Minibinder changes against Drosophila Neurexin 1

The binder covered a mixed surface on a laminin G-like domain of Neurexin 1 from Drosophila melanogaster. Short helices and loops presented hydrophobic side chains and exposed backbone groups, beside strands bearing lysine and arginine. The binder was a 64-residue miniprotein with three helices. All structures and outcomes here were computed, and none was confirmed by experiment.

Target sequence: GFQLDGSQNSFYTFRKWYTGLNGTLELEFKTEQPNGLVLYTDDGGTYDFFELKLVEGALRLRYNLGGGAQIITVGRELHDGHWHKVQVLRNDEQTSLIVDGVSQQRSTKGKEFQFGKFASNSDVYVGGMPNWYSSKLALLALPSVIFEPRFRGAIRNLVYADQPGGSTRRQEIKQQRDIKCGDVPC

Starting binder: MELTFREKLKILAELYIEFLQNNGTFSGGSPETRRKKELFDELADSLTREEYKEFKKALRNYRQ

Predicted complex (target, then binder):
Amino acid sequence: GFQLDGSQNSFYTFRKWYTGLNGTLELEFKTEQPNGLVLYTDDGGTYDFFELKLVEGALRLRYNLGGGAQIITVGRELHDGHWHKVQVLRNDEQTSLIVDGVSQQRSTKGKEFQFGKFASNSDVYVGGMPNWYSSKLALLALPSVIFEPRFRGAIRNLVYADQPGGSTRRQEIKQQRDIKCGDVPC
Amino acid sequence: MELTFREKLKILAELYIEFLQNNGTFSGGSPETRRKKELFDELADSLTREEYKEFKKALRNYRQ
Repeated sequence: GFQLDGSQNSFYTFRKWYTGLNGTLELEFKTEQPNGLVLYTDDGGTYDFFELKLVEGALRLRYNLGGGAQIITVGRELHDGHWHKVQVLRNDEQTSLIVDGVSQQRSTKGKEFQFGKFASNSDVYVGGMPNWYSSKLALLALPSVIFEPRFRGAIRNLVYADQPGGSTRRQEIKQQRDIKCGDVPC
Repeated sequence: MELTFREKLKILAELYIEFLQNNGTFSGGSPETRRKKELFDELADSLTREEYKEFKKALRNYRQ
């Protein structure tokens, strides 16, 4: 798994998520903190985004696929120090958030969304955001994400399609960005 | 009674400036600080696509 200490520079970077109108993303997390950014990715700063975070012990998916932001919240007291399995399912206009088998879903208009075009999409960020965004907030589709609490705990088994038209597969760290050369050893 | 876009933008701008001045302290902040973040997100989420584009342009004007 990926350990995250909750510091301001604590995050991991993974390859782009190549989802269209149909796709899945899965992960598992373990934490004792009730708040923390789990995962964020967007369309390169225009409009569409996916933000997965723990808010007061419940898992919240906040997302925009071209038709405006939507929120799905599942679970309670998930900061219990045990592993929880998370699945995000896109089936045409329906998005589902599943935590430990408990499901909530929403229908979303957004058939022609920027996120599905891939070329400008950001990498997938886990546990936090690169601090350099703080000077360029207009590059985020969701500028407030930089101010989310950092995740403290462990994340594992991150699975999604990282190639156009490809199968889902377990992701490996692309970059660990908790080091700033000016302030810490490189 | 719904807020106009201009009223929403004013509140969003004020909260945005406060967030910049606090430089991420919301992660360890009081319940009131977390409530301000939720208000920011709720207002931003209520914008139309065209209003959101204008909001994003306004954010560029507040960067240093």

Changes are named by binder position. Each candidate was built on and compared with the reference, meaning the best design up to that point.

1. D41I, in helix 2, was predicted to impair binding severely. The aspartate had formed a salt bridge with target R62 and a hydrogen bond with target S144. Isoleucine can make neither, which probably left this polar site unsatisfied, but the modelled complex was too uncertain for its new contacts to be read.

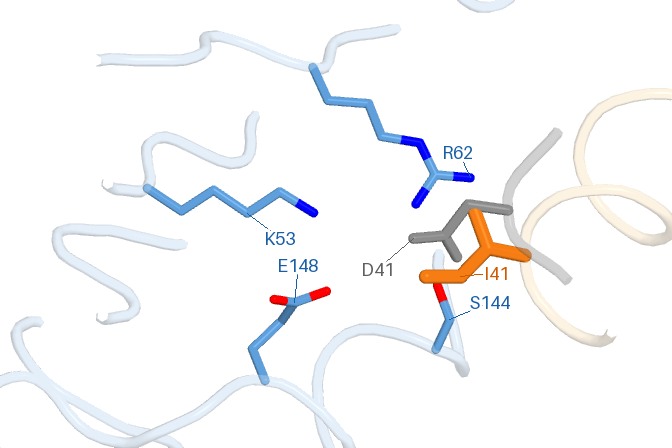
D41I beside target K53, R62, S144 and E148, with the old side chain in gray, the new one in orange and target residues in blue. Only one of the repeated predictions is pictured each time, with dashes for its possible hydrogen bonds; the text counts only contacts that most of the models share.

2. With K37E, also in helix 2, predicted affinity fell. The lysine had lain against target F147 and paired with target E148, although it was close to the positive K53. Glutamate kept the F147 contact but put a negative charge next to E148. Turning that attraction into repulsion apparently outweighed any relief near K53.

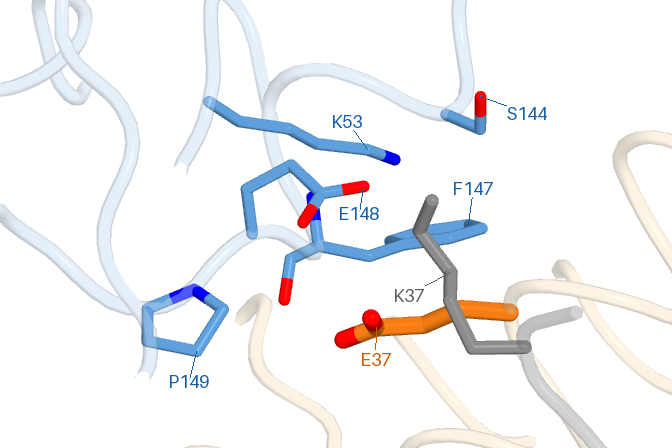
K37E with target K53, F147 and E148.

3. The helix 3 candidate R49L was predicted to bind worse. Leucine still rested on target Y47, as arginine had, but could not donate a hydrogen bond to the backbone of target G66. The loss of that polar link was a likely cause.

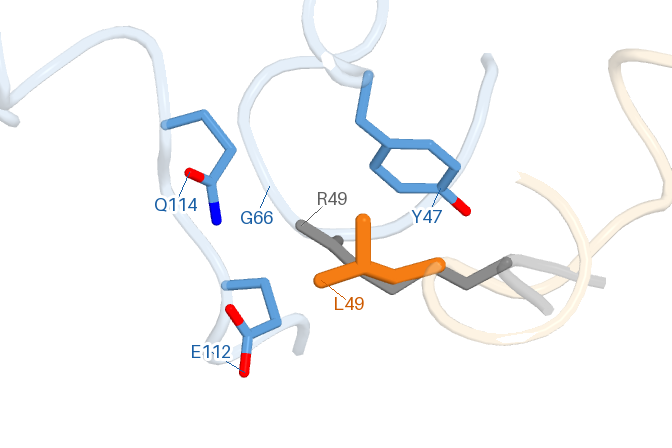
R49L near target Y47 and G66.

4. S27N, in the loop between helices 1 and 2, raised predicted affinity. Serine had only grazed the target, whereas the longer asparagine lay against target P149 and hydrogen-bonded to the backbone of R150. Binder Y16 and L20 also gained contact with target F147, while binder K37 lost some packing and binder R49 its bond to G66. The added loop contacts and closer fit of helix 1 may have outweighed those losses. This candidate became the reference.

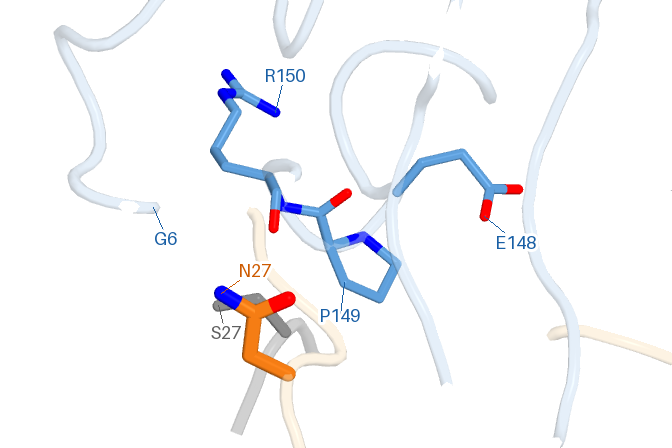
S27N alongside target E148, P149 and R150.

5. R49Y lowered predicted affinity. In this reference, the helix 3 arginine touched target Y47 and formed a salt bridge with target E112. Tyrosine preserved only the Y47 contact, and binder K37 returned to target F147. As with leucine, giving up a polar partner of the arginine seemed to be the cost.

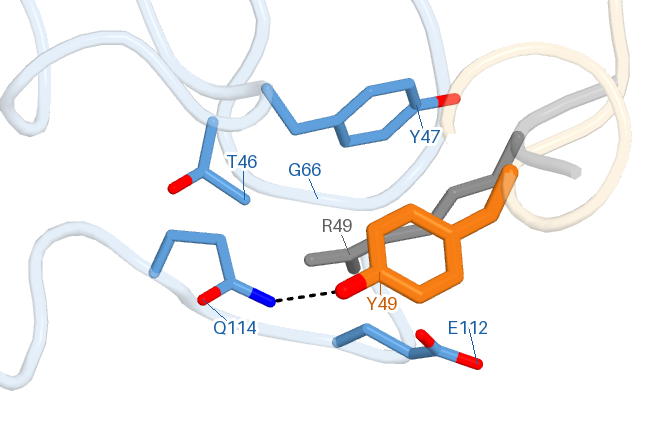
R49Y among target Y47, G66 and E112.

6. D41N was predicted to bind far worse. Asparagine, nearly the same size as aspartate, kept the packing against target R62 and the hydrogen bond to S144, but not the salt bridge. Binder Y16 and L20 also left target F147, and binder N27 left P149. Such a large effect from a small substitution suggested that the negative charge helped seat the whole binder.

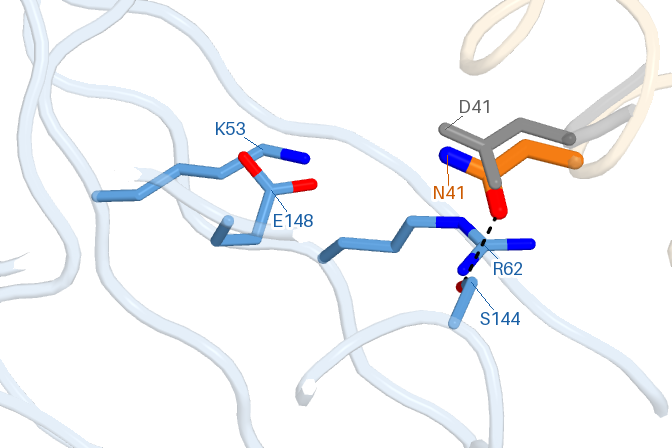
D41N facing target K53, R62, S144 and E148.

7. Predicted affinity fell with L59V, in helix 3. Leucine had reached target P143, but valine made no consistent contact with the target. It is hydrophobic too, yet was probably too short to span the gap.

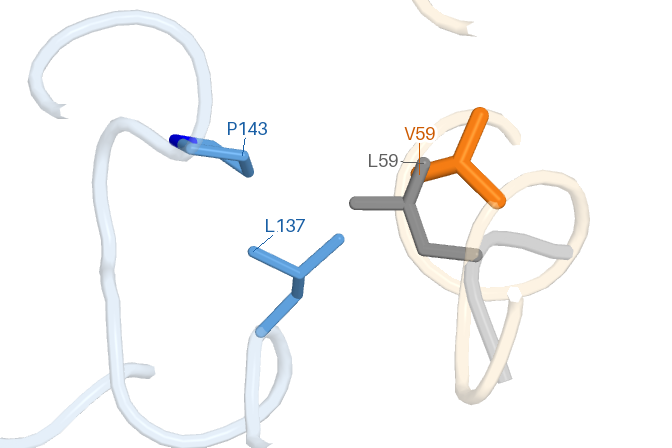
L59V opposite target L137 and P143.

8. F26L/R34K was predicted to impair binding. In the loop, leucine still touched target F147 but lacked the backbone-to-backbone hydrogen bond that phenylalanine had made with it. In helix 2, lysine lost the arginine's marginal contact with target E56. Binder Y52 gained packing on target A141. The lost hydrogen bond may have mattered, but the two changes could not be judged separately.

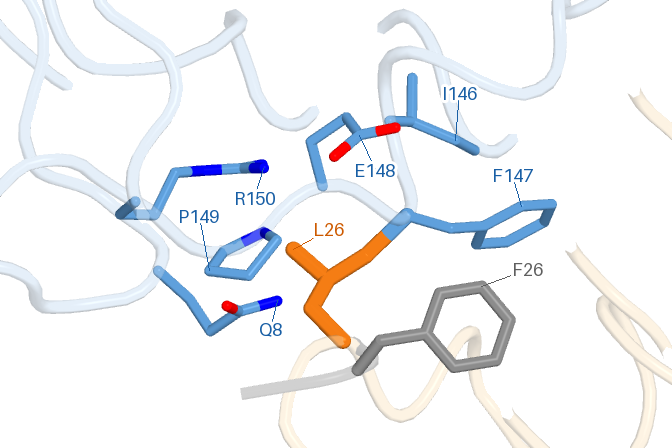
F26L near target I146, F147 and P149.

9. F19V, in helix 1, brought a large fall in predicted affinity. Valine still touched target F147, as phenylalanine had, while neighbouring binder L20 lost its contact there. New contacts from binder K37 to F147 and from binder R49 to target D48 did not compensate. The large ring may have supported the hydrophobic cluster around F147, although the contacts explained the size of the fall only in part.

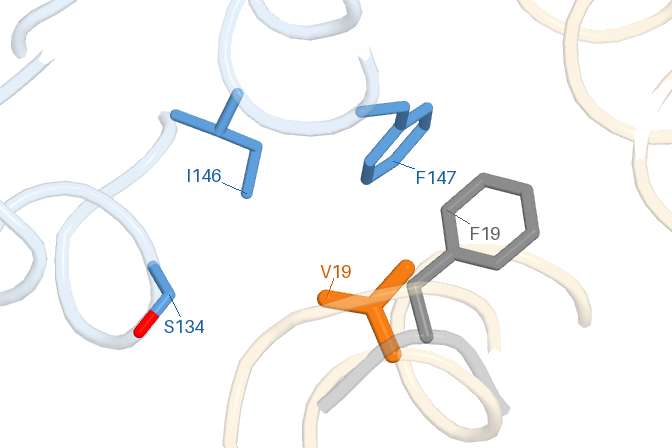
F19V with target S134, I146 and F147, the old binder laid onto the new pose.

10. Y16F, also in helix 1, was predicted to improve binding. Phenylalanine kept the tyrosine's contacts with target L137 and F147 and added P143, though binder N27 no longer packed on target P149. Removing the hydroxyl plausibly let the ring settle better among these nonpolar side chains. Y16F joined S27N in the reference.

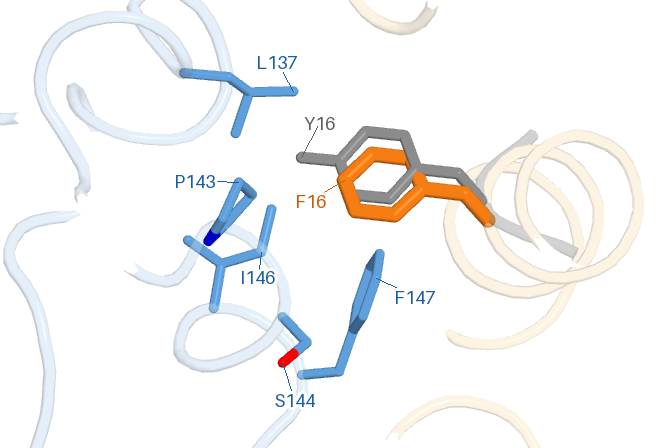
Y16F against target L137, P143 and F147.

11. Predicted affinity rose with F40M/A44F, both in helix 2. The flexible methionine kept the old contact with target S144 and also reached F147. Alanine had hardly touched target R62, whereas the phenylalanine replacing it lay on L142 and P143. Binder F16 also gained contact with target S144, binder F26 with P149, and binder K37 with F147. Fuller coverage of the hydrophobic patch was the likely benefit, though neither change was tested alone. Both were carried into the reference.

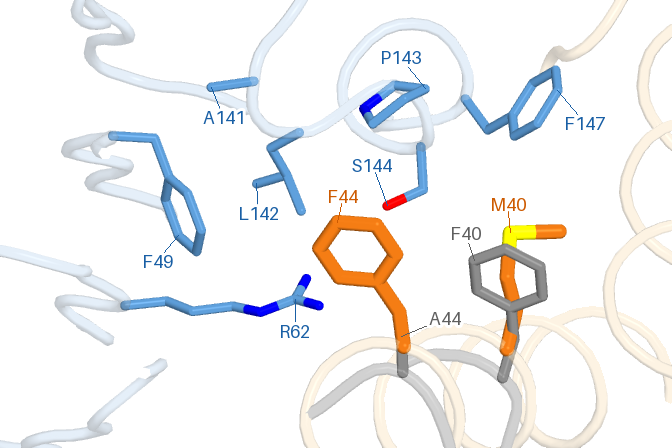
F40M/A44F around target L142, P143, S144 and F147.

12. D41E/L59I was predicted to bind worse. Glutamate kept the aspartate's salt bridges with target K53 and R62 and added target R60, but the hydrogen bonds to S144 and R62 disappeared. Isoleucine touched target L137 and P143 just as leucine had. Binder F16 lost L137, and binder K37 lost S144. The longer acid may have fitted its site less well despite the extra charge pairing, but a cost from isoleucine could not be excluded.

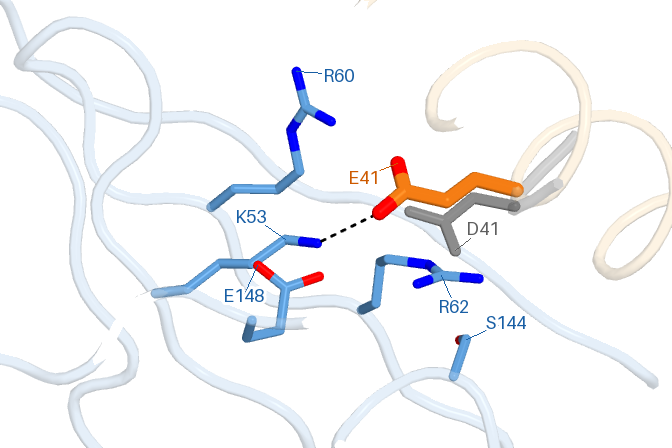
D41E with target K53, R60, R62 and S144.

13. F26P/T48N left predicted affinity about the same. Proline gave up the phenylalanine's packing on target F147 and P149. Position 48, in the loop between helices 2 and 3, had no lasting target contact as either threonine or asparagine. The contacts did not explain why losing the ring cost so little, and the reference was kept.

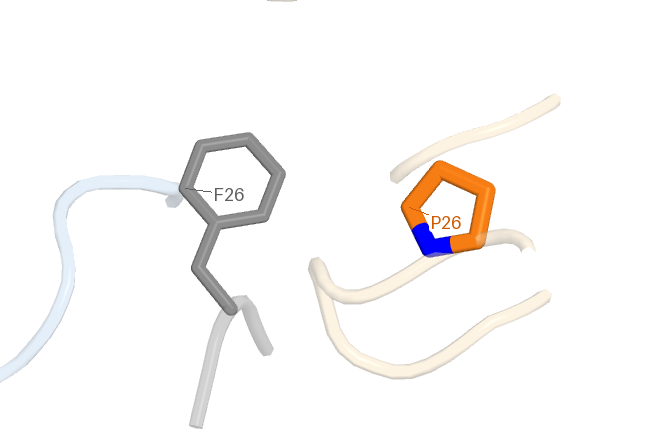
F26P, the old binder laid onto the new pose, with no target residue near enough to draw.

14. D45L/L59D was predicted to impair binding greatly. In helix 2, leucine traded the salt bridge with target R62 for packing on target F49, R62 and A69. In helix 3, aspartate lost the leucine's contact with target P143 and only brushed L137. Binder D41 also lost a hydrogen bond to R62, while binder Y52 and R63 gained some packing. Removing an acid beside an arginine and placing one beside a nonpolar patch could each have hurt.

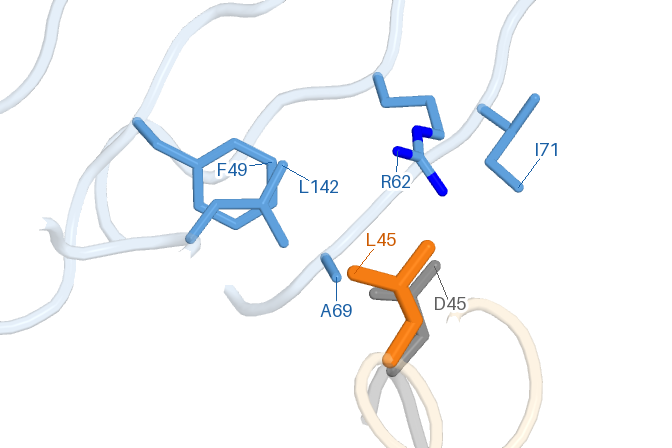
D45L beside target F49, R62 and A69.

15. F26P/R49Y was predicted to bind about as well as the reference and was not adopted. The loop proline again made no stable target contact, while tyrosine took over the arginine's packing on target Y47. From the pair alone, two neutral changes could not be told from two that cancelled.

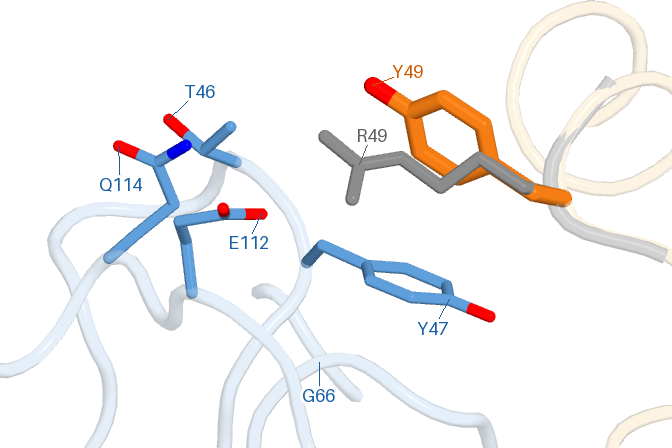
R49Y near target Y47, G66 and E112.

16. R49Y alone made no clear difference to predicted affinity, so the reference stood. Here the arginine only packed on target Y47, which tyrosine did too. In candidate 5, the same change had removed a salt bridge with target E112. The arginine therefore appeared valuable when the pose gave it a polar partner, and replaceable by tyrosine when it did not.

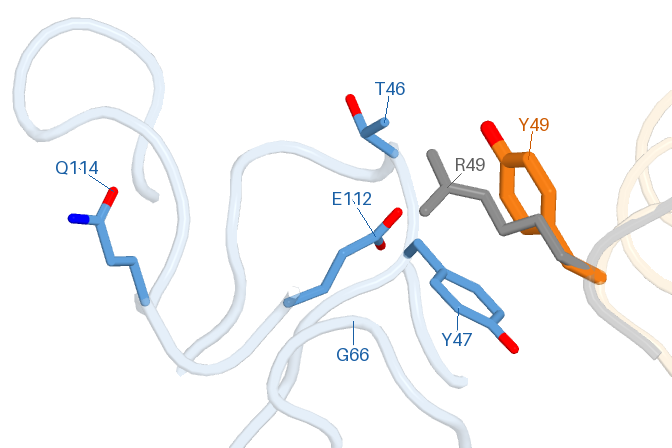
R49Y with target T46, Y47 and E112.

17. With F26P alone, predicted binding was essentially unchanged, and phenylalanine was retained. The contacts with target F147 and P149 vanished, as in candidates 13 and 15. They may have added little once binder F16 and M40 helped cover F147, or a stiffer proline loop may have offset their loss.

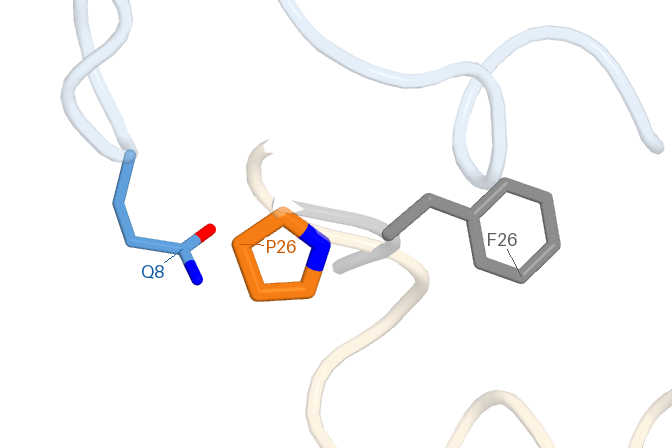
F26P and target Q8, the old binder laid onto the new pose.

18. K56L/R60F, in helix 3, sharply lowered predicted affinity. The lysine had hydrogen-bonded to the backbone of target G45, A138 and L140, whereas leucine only packed on P143. Binder R60 had rested on target A138, and phenylalanine found no steady contact. Binder Y52 gained packing on target A141. Backbone carbonyls suit a lysine's ammonium group, so losing those bonds was a plausible cause, though the effect of R60F was not separated.

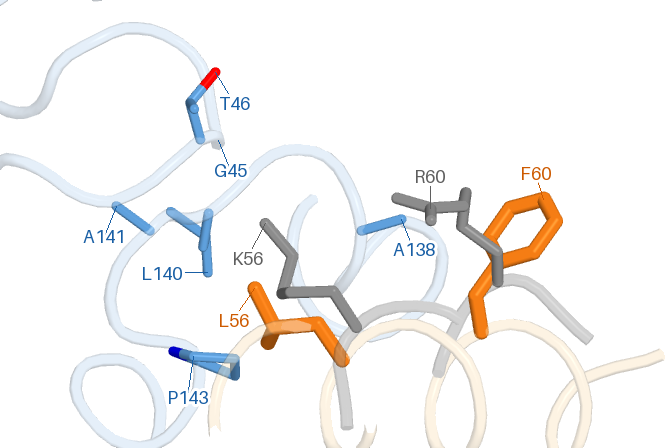
K56L/R60F by target G45, A138, L140 and P143.

The best design overall was candidate 11, carrying Y16F/S27N/F40M/A44F. It had a confidently modelled interface and was predicted to bind far better than the starting binder.

Final binder: MELTFREKLKILAELFIEFLQNNGTFNGGSPETRRKKELMDELFDSLTREEYKEFKKALRNYRQ

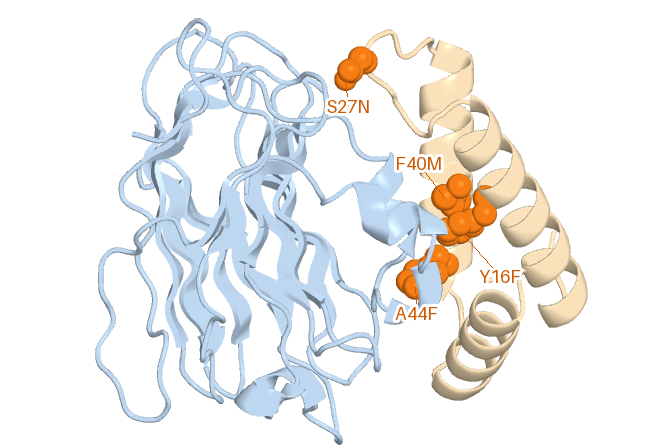
The whole final complex, with the target in pale blue, the binder in pale orange and the side chains that differ from the start as orange spheres.

The predictions favored generous nonpolar coverage of target L137, L142, P143 and F147. On the binder, this meant phenylalanine at 16 and 19, methionine at 40 together with phenylalanine at 44, and the reach of leucine at 59. Valine at 19 or 59 was disfavored. Asparagine was preferred to serine at 27, although its contacts did not persist in the final model.

Around that patch, the predictions favored matched charges. The clearest case was aspartate at binder 41, facing target K53, R62 and S144, where neutral replacements were among the changes most to avoid. Lysine suited binder 37, beside target E148, better than an acid did. Keeping binder D45 against target R62 and binder K56 against the target backbone also looked advisable, though that evidence came only from paired changes. Binder 26, 48 and 49 offered the most freedom in the final design, where proline, asparagine and tyrosine, respectively, were tolerated without a predicted gain.